Biochemist: The target is a tail fiber assembly protein, or possibly one domain of it: MRMNNFKLYTPEVKAFGEGVQYFQDDKGRDFYDSRELFKKKYVVFFDEHSIVRGWAKSEEVTRLHPGGLSVVDLNTLPKDFSLQEGVWSFNGKQVVKADYDPAFSTAARKAGILQVIGSVIVPLQDAVELGDATDDELERYNDLRKMRVKVMRIPDSTSPGDIDWSEFTF

The starting design is a 72-residue minibinder: MDYREFFNKPHSGKIDAAQFRLFLYAVQDEIPVEKKIEYFQVVERFFELEKKNELNDEELEILAEELFELLQ

Predicted complex (target, then binder):
């Protein structure tokens, strides 16, 4: 059984009450109503890059949050399978090792930090170019520019755990 | 919103590491741009504690409260 791209929705009948989030797949099938369709031993939750984000015994499928994910049942998992010990993907047939995690990579973290800097720096740049910046605004503008260069110089191949991300605060 | 309401499922109970991991992924696009750095700090702290085998119910509750505040 495979159900793709679960998203939040409001069902006509909230069978489990108002304080519960409800999800439907890309075919409009309710997640909770579909629990009996997962008949194999395990369920695996994977993202748009096919990276495994969670797993459970199939009888426990509704214990896990399916939002933004696809769900498939499988009878076997790799003997060394562990979400603590590596990155794993679903290749359309089975769970296999993957080389990297694009969602939590160094490149993804850099892009997020650069996006924040870009949103904060634009009004300061306008004030500087108009000759209207205060001394504090000019100092902050220059600090943000230095931070942007430092972030850009981090190699994308660097392990995220080897970088002190707390240096980049706003 | 209370983070417990956000985690409330038909099989309610304390959040565990498997549930929190999926929740981190599920909300990543809901984090405001100005809070993305704090979001990544929560992510790093979760994986650090998990790797060290120091992730317990108390630490998960702290992380869940921090993450919920970012969604406000």
């Amino acid at each position: 059984m495979r159900m793709n791209n679960f998203k939040l929705y409001t069902p006509e009948v909230k069978a489990f009450g108002e304080g519960v989030q409800y999800f439907q797949d890309d075919k409009g099938r309710d997640f909770y109503d579909s629990r009996e369709l997962f008949k194999k031993k395990y369920v695996v939750f994977f993202d748009e890059h096919s990276i495994v984000r969670g797993w459970a015994k199939s009888e426990e499928v509704t214990r896990l949050h399916p939002g933004g994910l696809s769900v498939v049942d499988l009878n076997t998992l790799p003997k060394d399978f562990s979400l603590q010990e590596g990155v794993w993907s679903f290749n359309g047939k089975q769970v296999v090792k993957a080389d990297y995690d694009p969602a939590f990579s160094t490149a993804a973290r850099k892009a997020g930090i650069l996006q924040v800097i870009g949103s904060v720096i634009v009004p300061l740049q306008d004030a500087v170019e108009l000759g209207d910046a205060t001394d504090d605004e000019l100092e902050r503008y220059n600090d943000l520019r230095k931070m942007r260069v430092k972030v850009m110089r981090i190699p994308d191949s660097t392990s995220p755990g080897d970088i002190d991300w707390s240096e980049f605060t706003f | 919103m209370d983070y417990r309401e956000f985690f409330n499922k038909p099989h309610s109970g304390k959040i565990d590491a498997a549930q929190f991991r999926l929740f981190l992924y599920a909300v990543q696009d809901e984090i405001p741009v100005e809070k993305k750095i704090e979001y990544f700090q929560v992510v790093e702290r979760f994986f650090e504690l998990e790797k060290k085998n120091e992730l317990n119910d108390e630490e998960l509750e702290i992380l869940a409260e921090e993450l919920f505040e970012l969604l406000q």

How does it sit?

Structural biologist: Binder helix 2 lays L22 and Y25 against a target patch around F45, R53 and L69. Helix 3 runs along the target's F104, R109 and I113, while binder D16 and E44 form salt bridges with target R63 and R109, respectively. All structures and binding effects here are predictions, which may be mistaken.

Biochemist: What happens with H11L and I37V?

Structural biologist: Predicted affinity is about the same, so the start remains our reference, the best design so far. The loop residue H11 hydrogen-bonds to target R35 and T62. Leucine cannot, and leans on target F16 and Y32 instead, contacts that binder P10 loses. In helix 3, the smaller V37 exchanges target F168 for V116. These trades may roughly cancel.

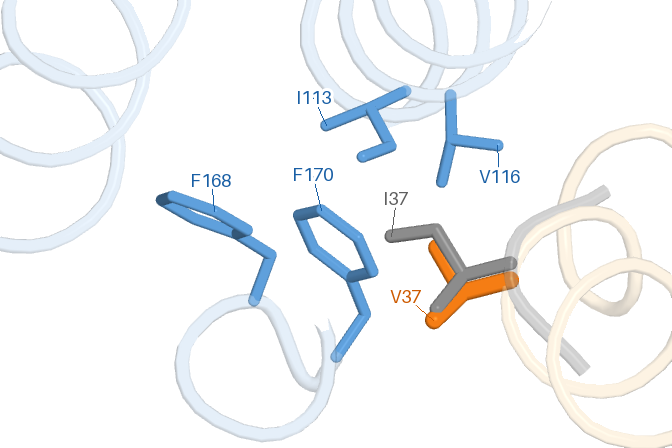
I37V near target I113, V116, F168 and F170, with the old side chain gray, the new one orange and target residues blue. Here and below, any dashes link polar atoms that lie close in one sampled model; the text follows the consensus of the predictions, so the two can differ.

Biochemist: And Y25M with E44Q?

Structural biologist: That variant is inferior by the score and cannot be placed reliably. Methionine lacks the tyrosine's ring and its hydrogen bond to target E48, and glutamine lacks the charge that pairs with target R109. Either loss could be responsible.

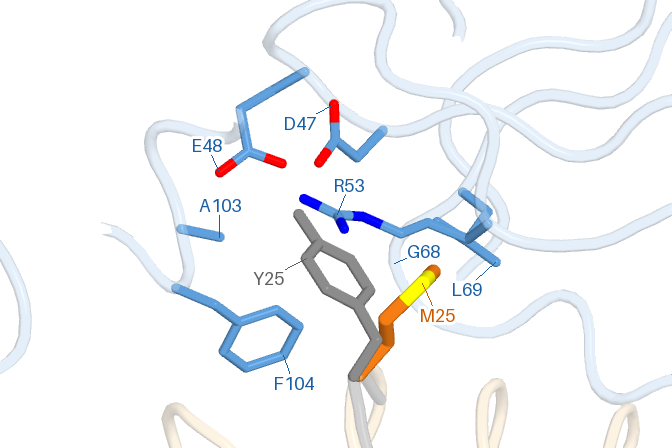
Y25M, laid onto the earlier design's pose, near target D47, E48, R53 and L69.

Biochemist: What about N8F and F47Y?

Structural biologist: The score is essentially level, and the reference stays. N8, in a loop, only grazes the target, and phenylalanine finds no lasting partner there. In helix 3, Y47 touches target F104 more lightly than F47 does, apparently at little cost.

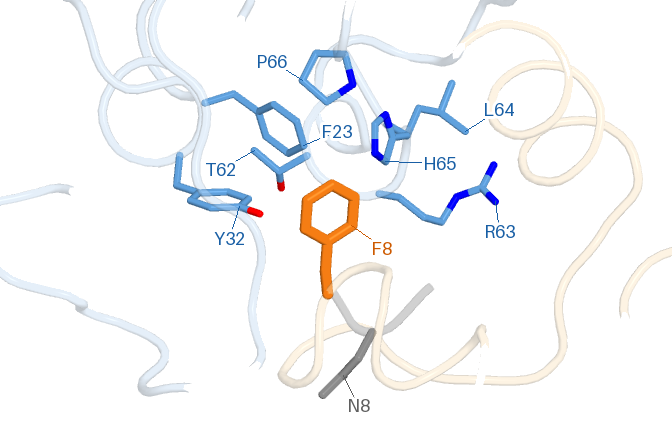
N8F with target F23, Y32 and T62 through P66.

Biochemist: How do K9S, H11S, V43F and E50H fare together?

Structural biologist: Predicted affinity is lower, and the pose is uncertain. The serines shorten two loop side chains, including the one bonded to target R35 and T62. In helix 3, V43F adds bulk where valine meets target F104, and E50H changes the residue against target Q84. Crowding is possible, but no mutation can be singled out.

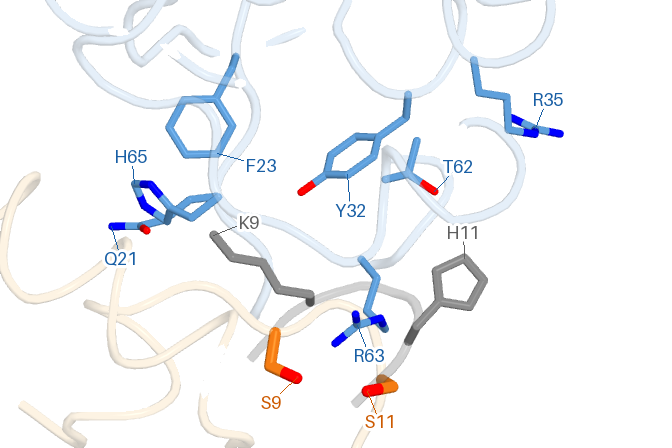
H11S and K9S near target Y32, R35, T62 and R63.

Biochemist: Take Q19M with E44R.

Structural biologist: It is inferior by the score, with no dependable pose. In helix 2, methionine cannot make Q19's hydrogen bond to the backbone of target R63. Arginine at 44 would face target R109 with a like charge, so repulsion may contribute.

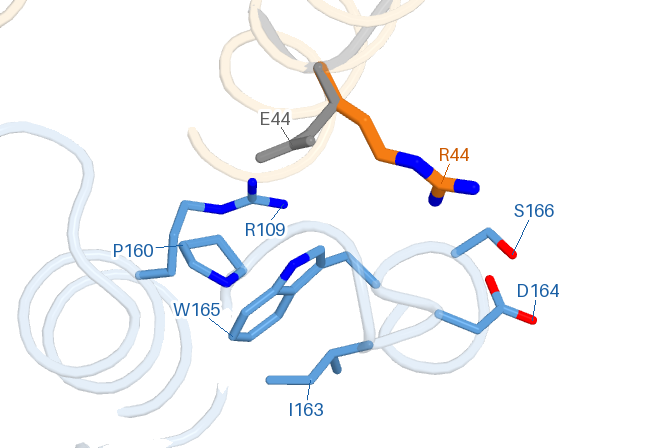
E44R, laid onto the earlier design's pose, near target R109, P160 and W165.

Biochemist: What do E5D, L22M, K36I and E50D do?

Structural biologist: Predicted affinity is much higher, and this becomes the reference. D5 in helix 1 now rests on target Q21. M22 keeps the leucine's contacts with target F45, G54, L64 and H65, though not R53. In helix 3, a lysine that scarcely reaches the target becomes an isoleucine nestled against target G112 and F170, and D50 adds hydrogen bonds to target Q84. Better nonpolar packing and polar pairing could both help, but the credit belongs to the set.

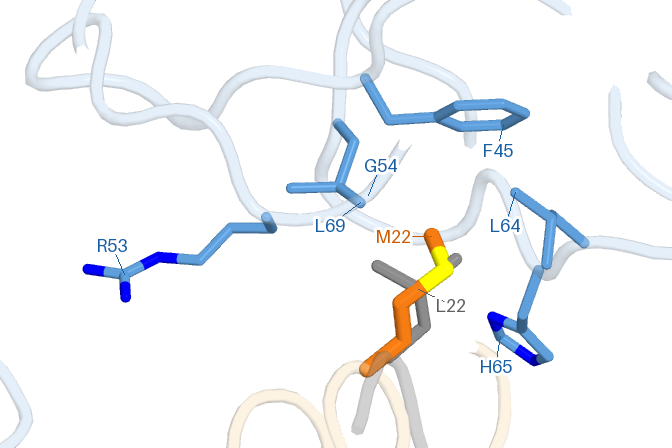
L22M among target F45, R53, G54, L64 and H65.

Biochemist: Building on that, A26Y and Y39F?

Structural biologist: This pair is superior by the score and is carried forward. A26 in helix 2 has no stable contact, whereas tyrosine reaches target H65 and G67. Position 39 in helix 3 only brushes target F104 with either ring, and binder I36 shifts from target F170 to I113. The added surface at 26 is the likelier explanation, though it is not tested alone.

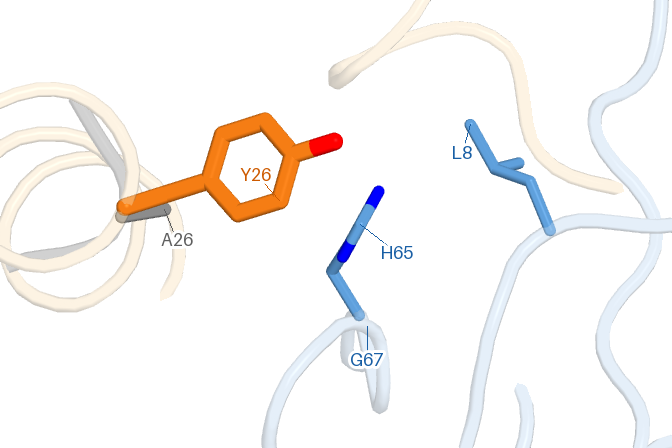
A26Y beside target L8, H65 and G67.

Biochemist: Where do H11D and L24G leave us?

Structural biologist: With far lower predicted affinity and no trustworthy pose. Both original residues touch the target only lightly in the reference, so lost contacts explain little. Glycine may destabilize helix 2, or a charge at 11 may be poorly accommodated.

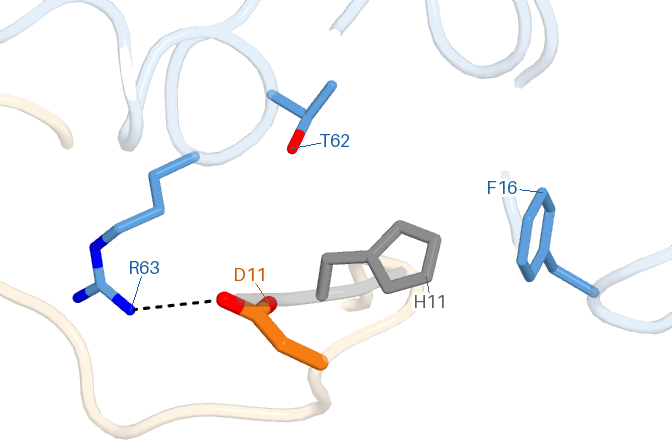
H11D near target F16, T62 and R63.

Biochemist: How about N8I and F40W?

Structural biologist: By the score, that variant is inferior. I8 has no persistent contact, and W40 in helix 3 meets the same target residues as phenylalanine: R109, I113 and W165. However, binder I36 loses target G112 and I113, and binder Y25 loses a hydrogen bond to target D47. The larger ring may be nudging the interface apart.

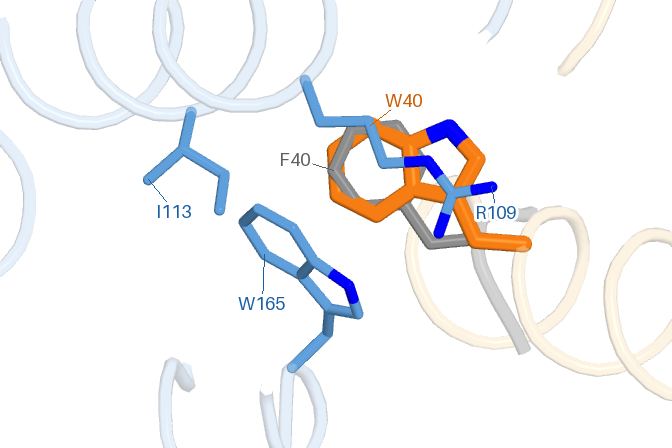
F40W against target R109, I113 and W165.

Biochemist: What comes of Y25E, I37F, V43A and K51G?

Structural biologist: Predicted affinity is sharply lower, and the placement is unreliable. In the reference, Y25 hydrogen-bonds to target D47 and E48 and also touches R53, L69, A103 and F104. Glutamate would remove the ring and put an acid beside two acids. Helix 3 meanwhile gains bulk at the closely packed position 37, loses some against target F104 at 43, and takes a flexible glycine at 51. Several of these could hurt.

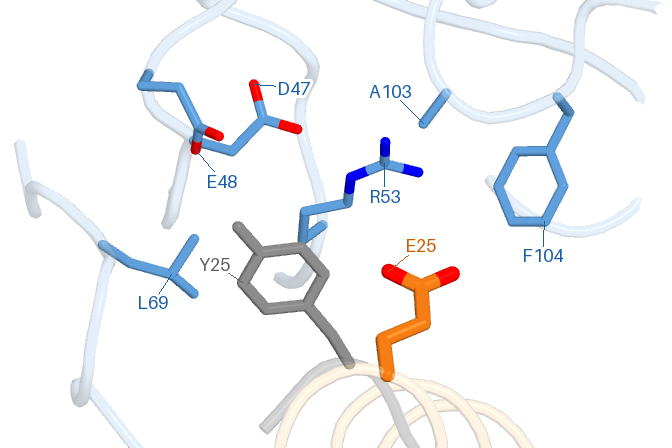
Y25E near target D47, E48, R53 and L69.

Biochemist: And Y25N with E44M?

Structural biologist: It is markedly inferior by the score, again without a credible pose. Asparagine can hydrogen-bond but lacks tyrosine's reach and broad face, while methionine cannot form the salt bridge to target R109. The two effects cannot be separated.

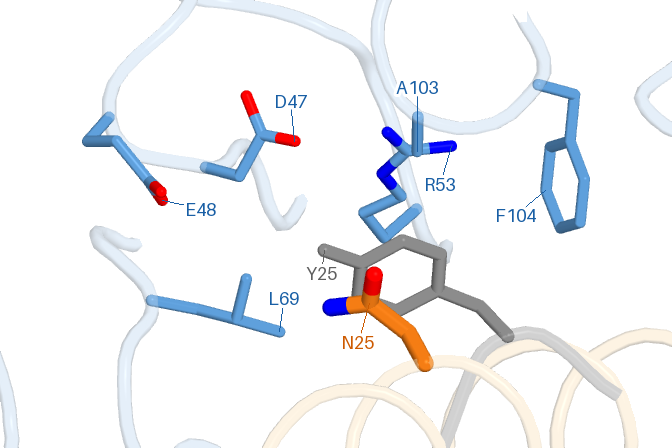
Y25N with target D47, E48, R53, L69, A103 and F104.

Biochemist: What about A18Q and E44D?

Structural biologist: Predicted affinity is higher, making this the new reference. In helix 2, A18 just skims target L64, but glutamine lies against G54 and L64 and hydrogen-bonds to the backbone of target W55. D44 gives up contact with target P160 yet keeps the R109 salt bridge, suggesting that charge matters more than length there. Q18 plausibly supplies the gain, although the two arrive together.

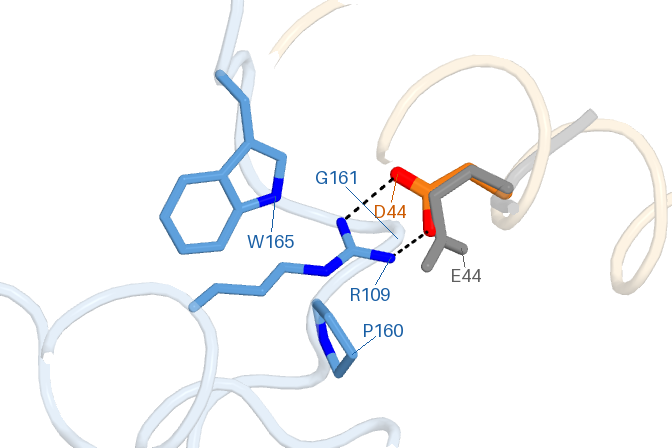
E44D near target R109, P160, G161 and W165.

Biochemist: From there, P10L, H11Q, Q19M and D44R?

Structural biologist: Predicted affinity is much lower, and the pose is in doubt. P10L replaces a rigid loop residue seated on target F16, V20 and Y32, whereas H11 and Q19 make only light contact in this reference. D44R again sets a positive charge against target R109, a reasonable suspect, though Q19M accompanies the arginine both times.

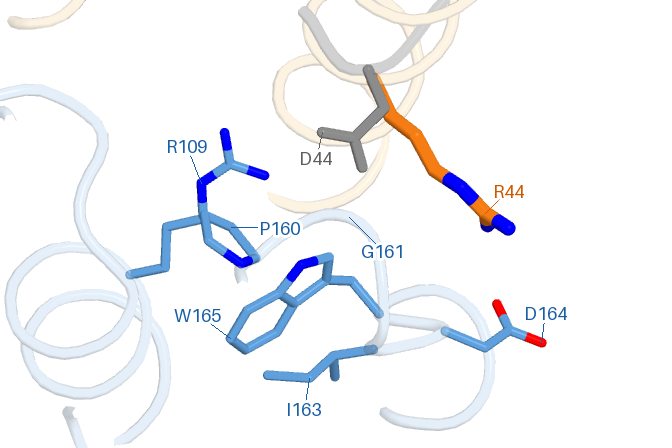
D44R near target R109, D164 and W165.

Biochemist: How do S12R and E30K compare?

Structural biologist: Predicted affinity hardly moves, so the reference holds. The loop's S12 only grazes target R63, and arginine makes no steady contact. Position 30 in helix 2 stays clear of the target with either charge, which probably explains the indifference.

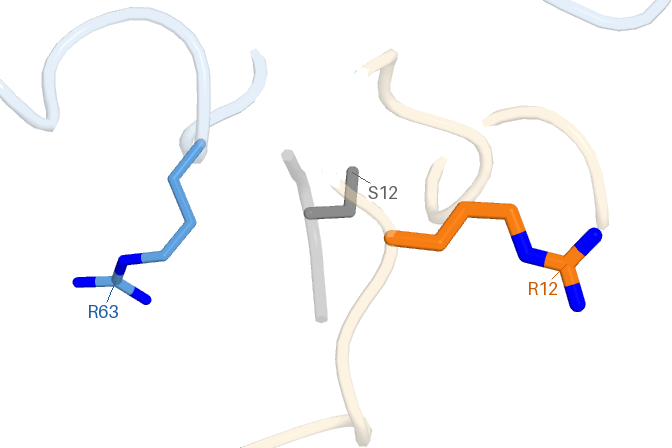
S12R near target R63.

Biochemist: And E38K with F47E?

Structural biologist: They are on a par with the reference by the score and are not kept. Position 38 in helix 3 engages nothing either way. Glutamate at 47 abandons target F104, and binder V43 loses that contact too, so this packing seems dispensable.

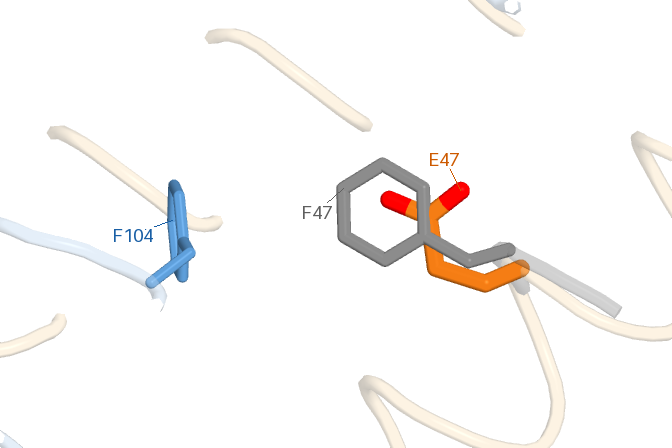
F47E near target F104.

Biochemist: Which design comes out best overall?

Structural biologist: The one carrying E5D, A18Q, L22M, A26Y, K36I, Y39F, E44D and E50D. Its predicted affinity is far higher than the start's, and its interface is modelled with confidence: MDYRDFFNKPHSGKIDAQQFRMFLYYVQDEIPVEKIIEFFQVVDRFFELDKKNELNDEELEILAEELFELLQ

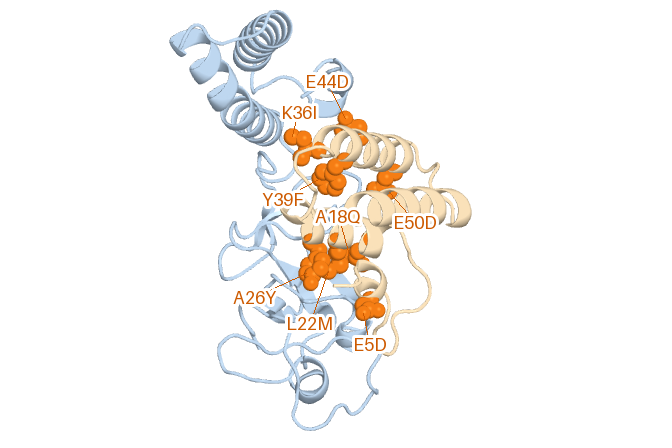
The final complex, with the target pale blue, the binder pale orange and side chains that differ from the start as orange spheres.

Biochemist: So what does this target want from a binder?

Structural biologist: The mutations come in groups, so each preference is an inference. On helix 2, the predictions favor glutamine at 18 to reach the target's W55 backbone, a nonpolar chain at 22 against target F45 and L64, and tyrosines at 25 and 26, beside target D47 and H65, respectively. On helix 3, they favor isoleucines at 36 and 37 and phenylalanine at 40 around target I113, an acid at 44 for target R109, and aspartate at 50 for target Q84.

Binder positions 12, 30, 38 and 47 appear tolerant. The predictions argue against replacing Y25 or removing the negative charge at 44, since every variant doing either scores lower. More tentatively, avoid extra bulk at 37, 40 and 43, and glycine within the helices.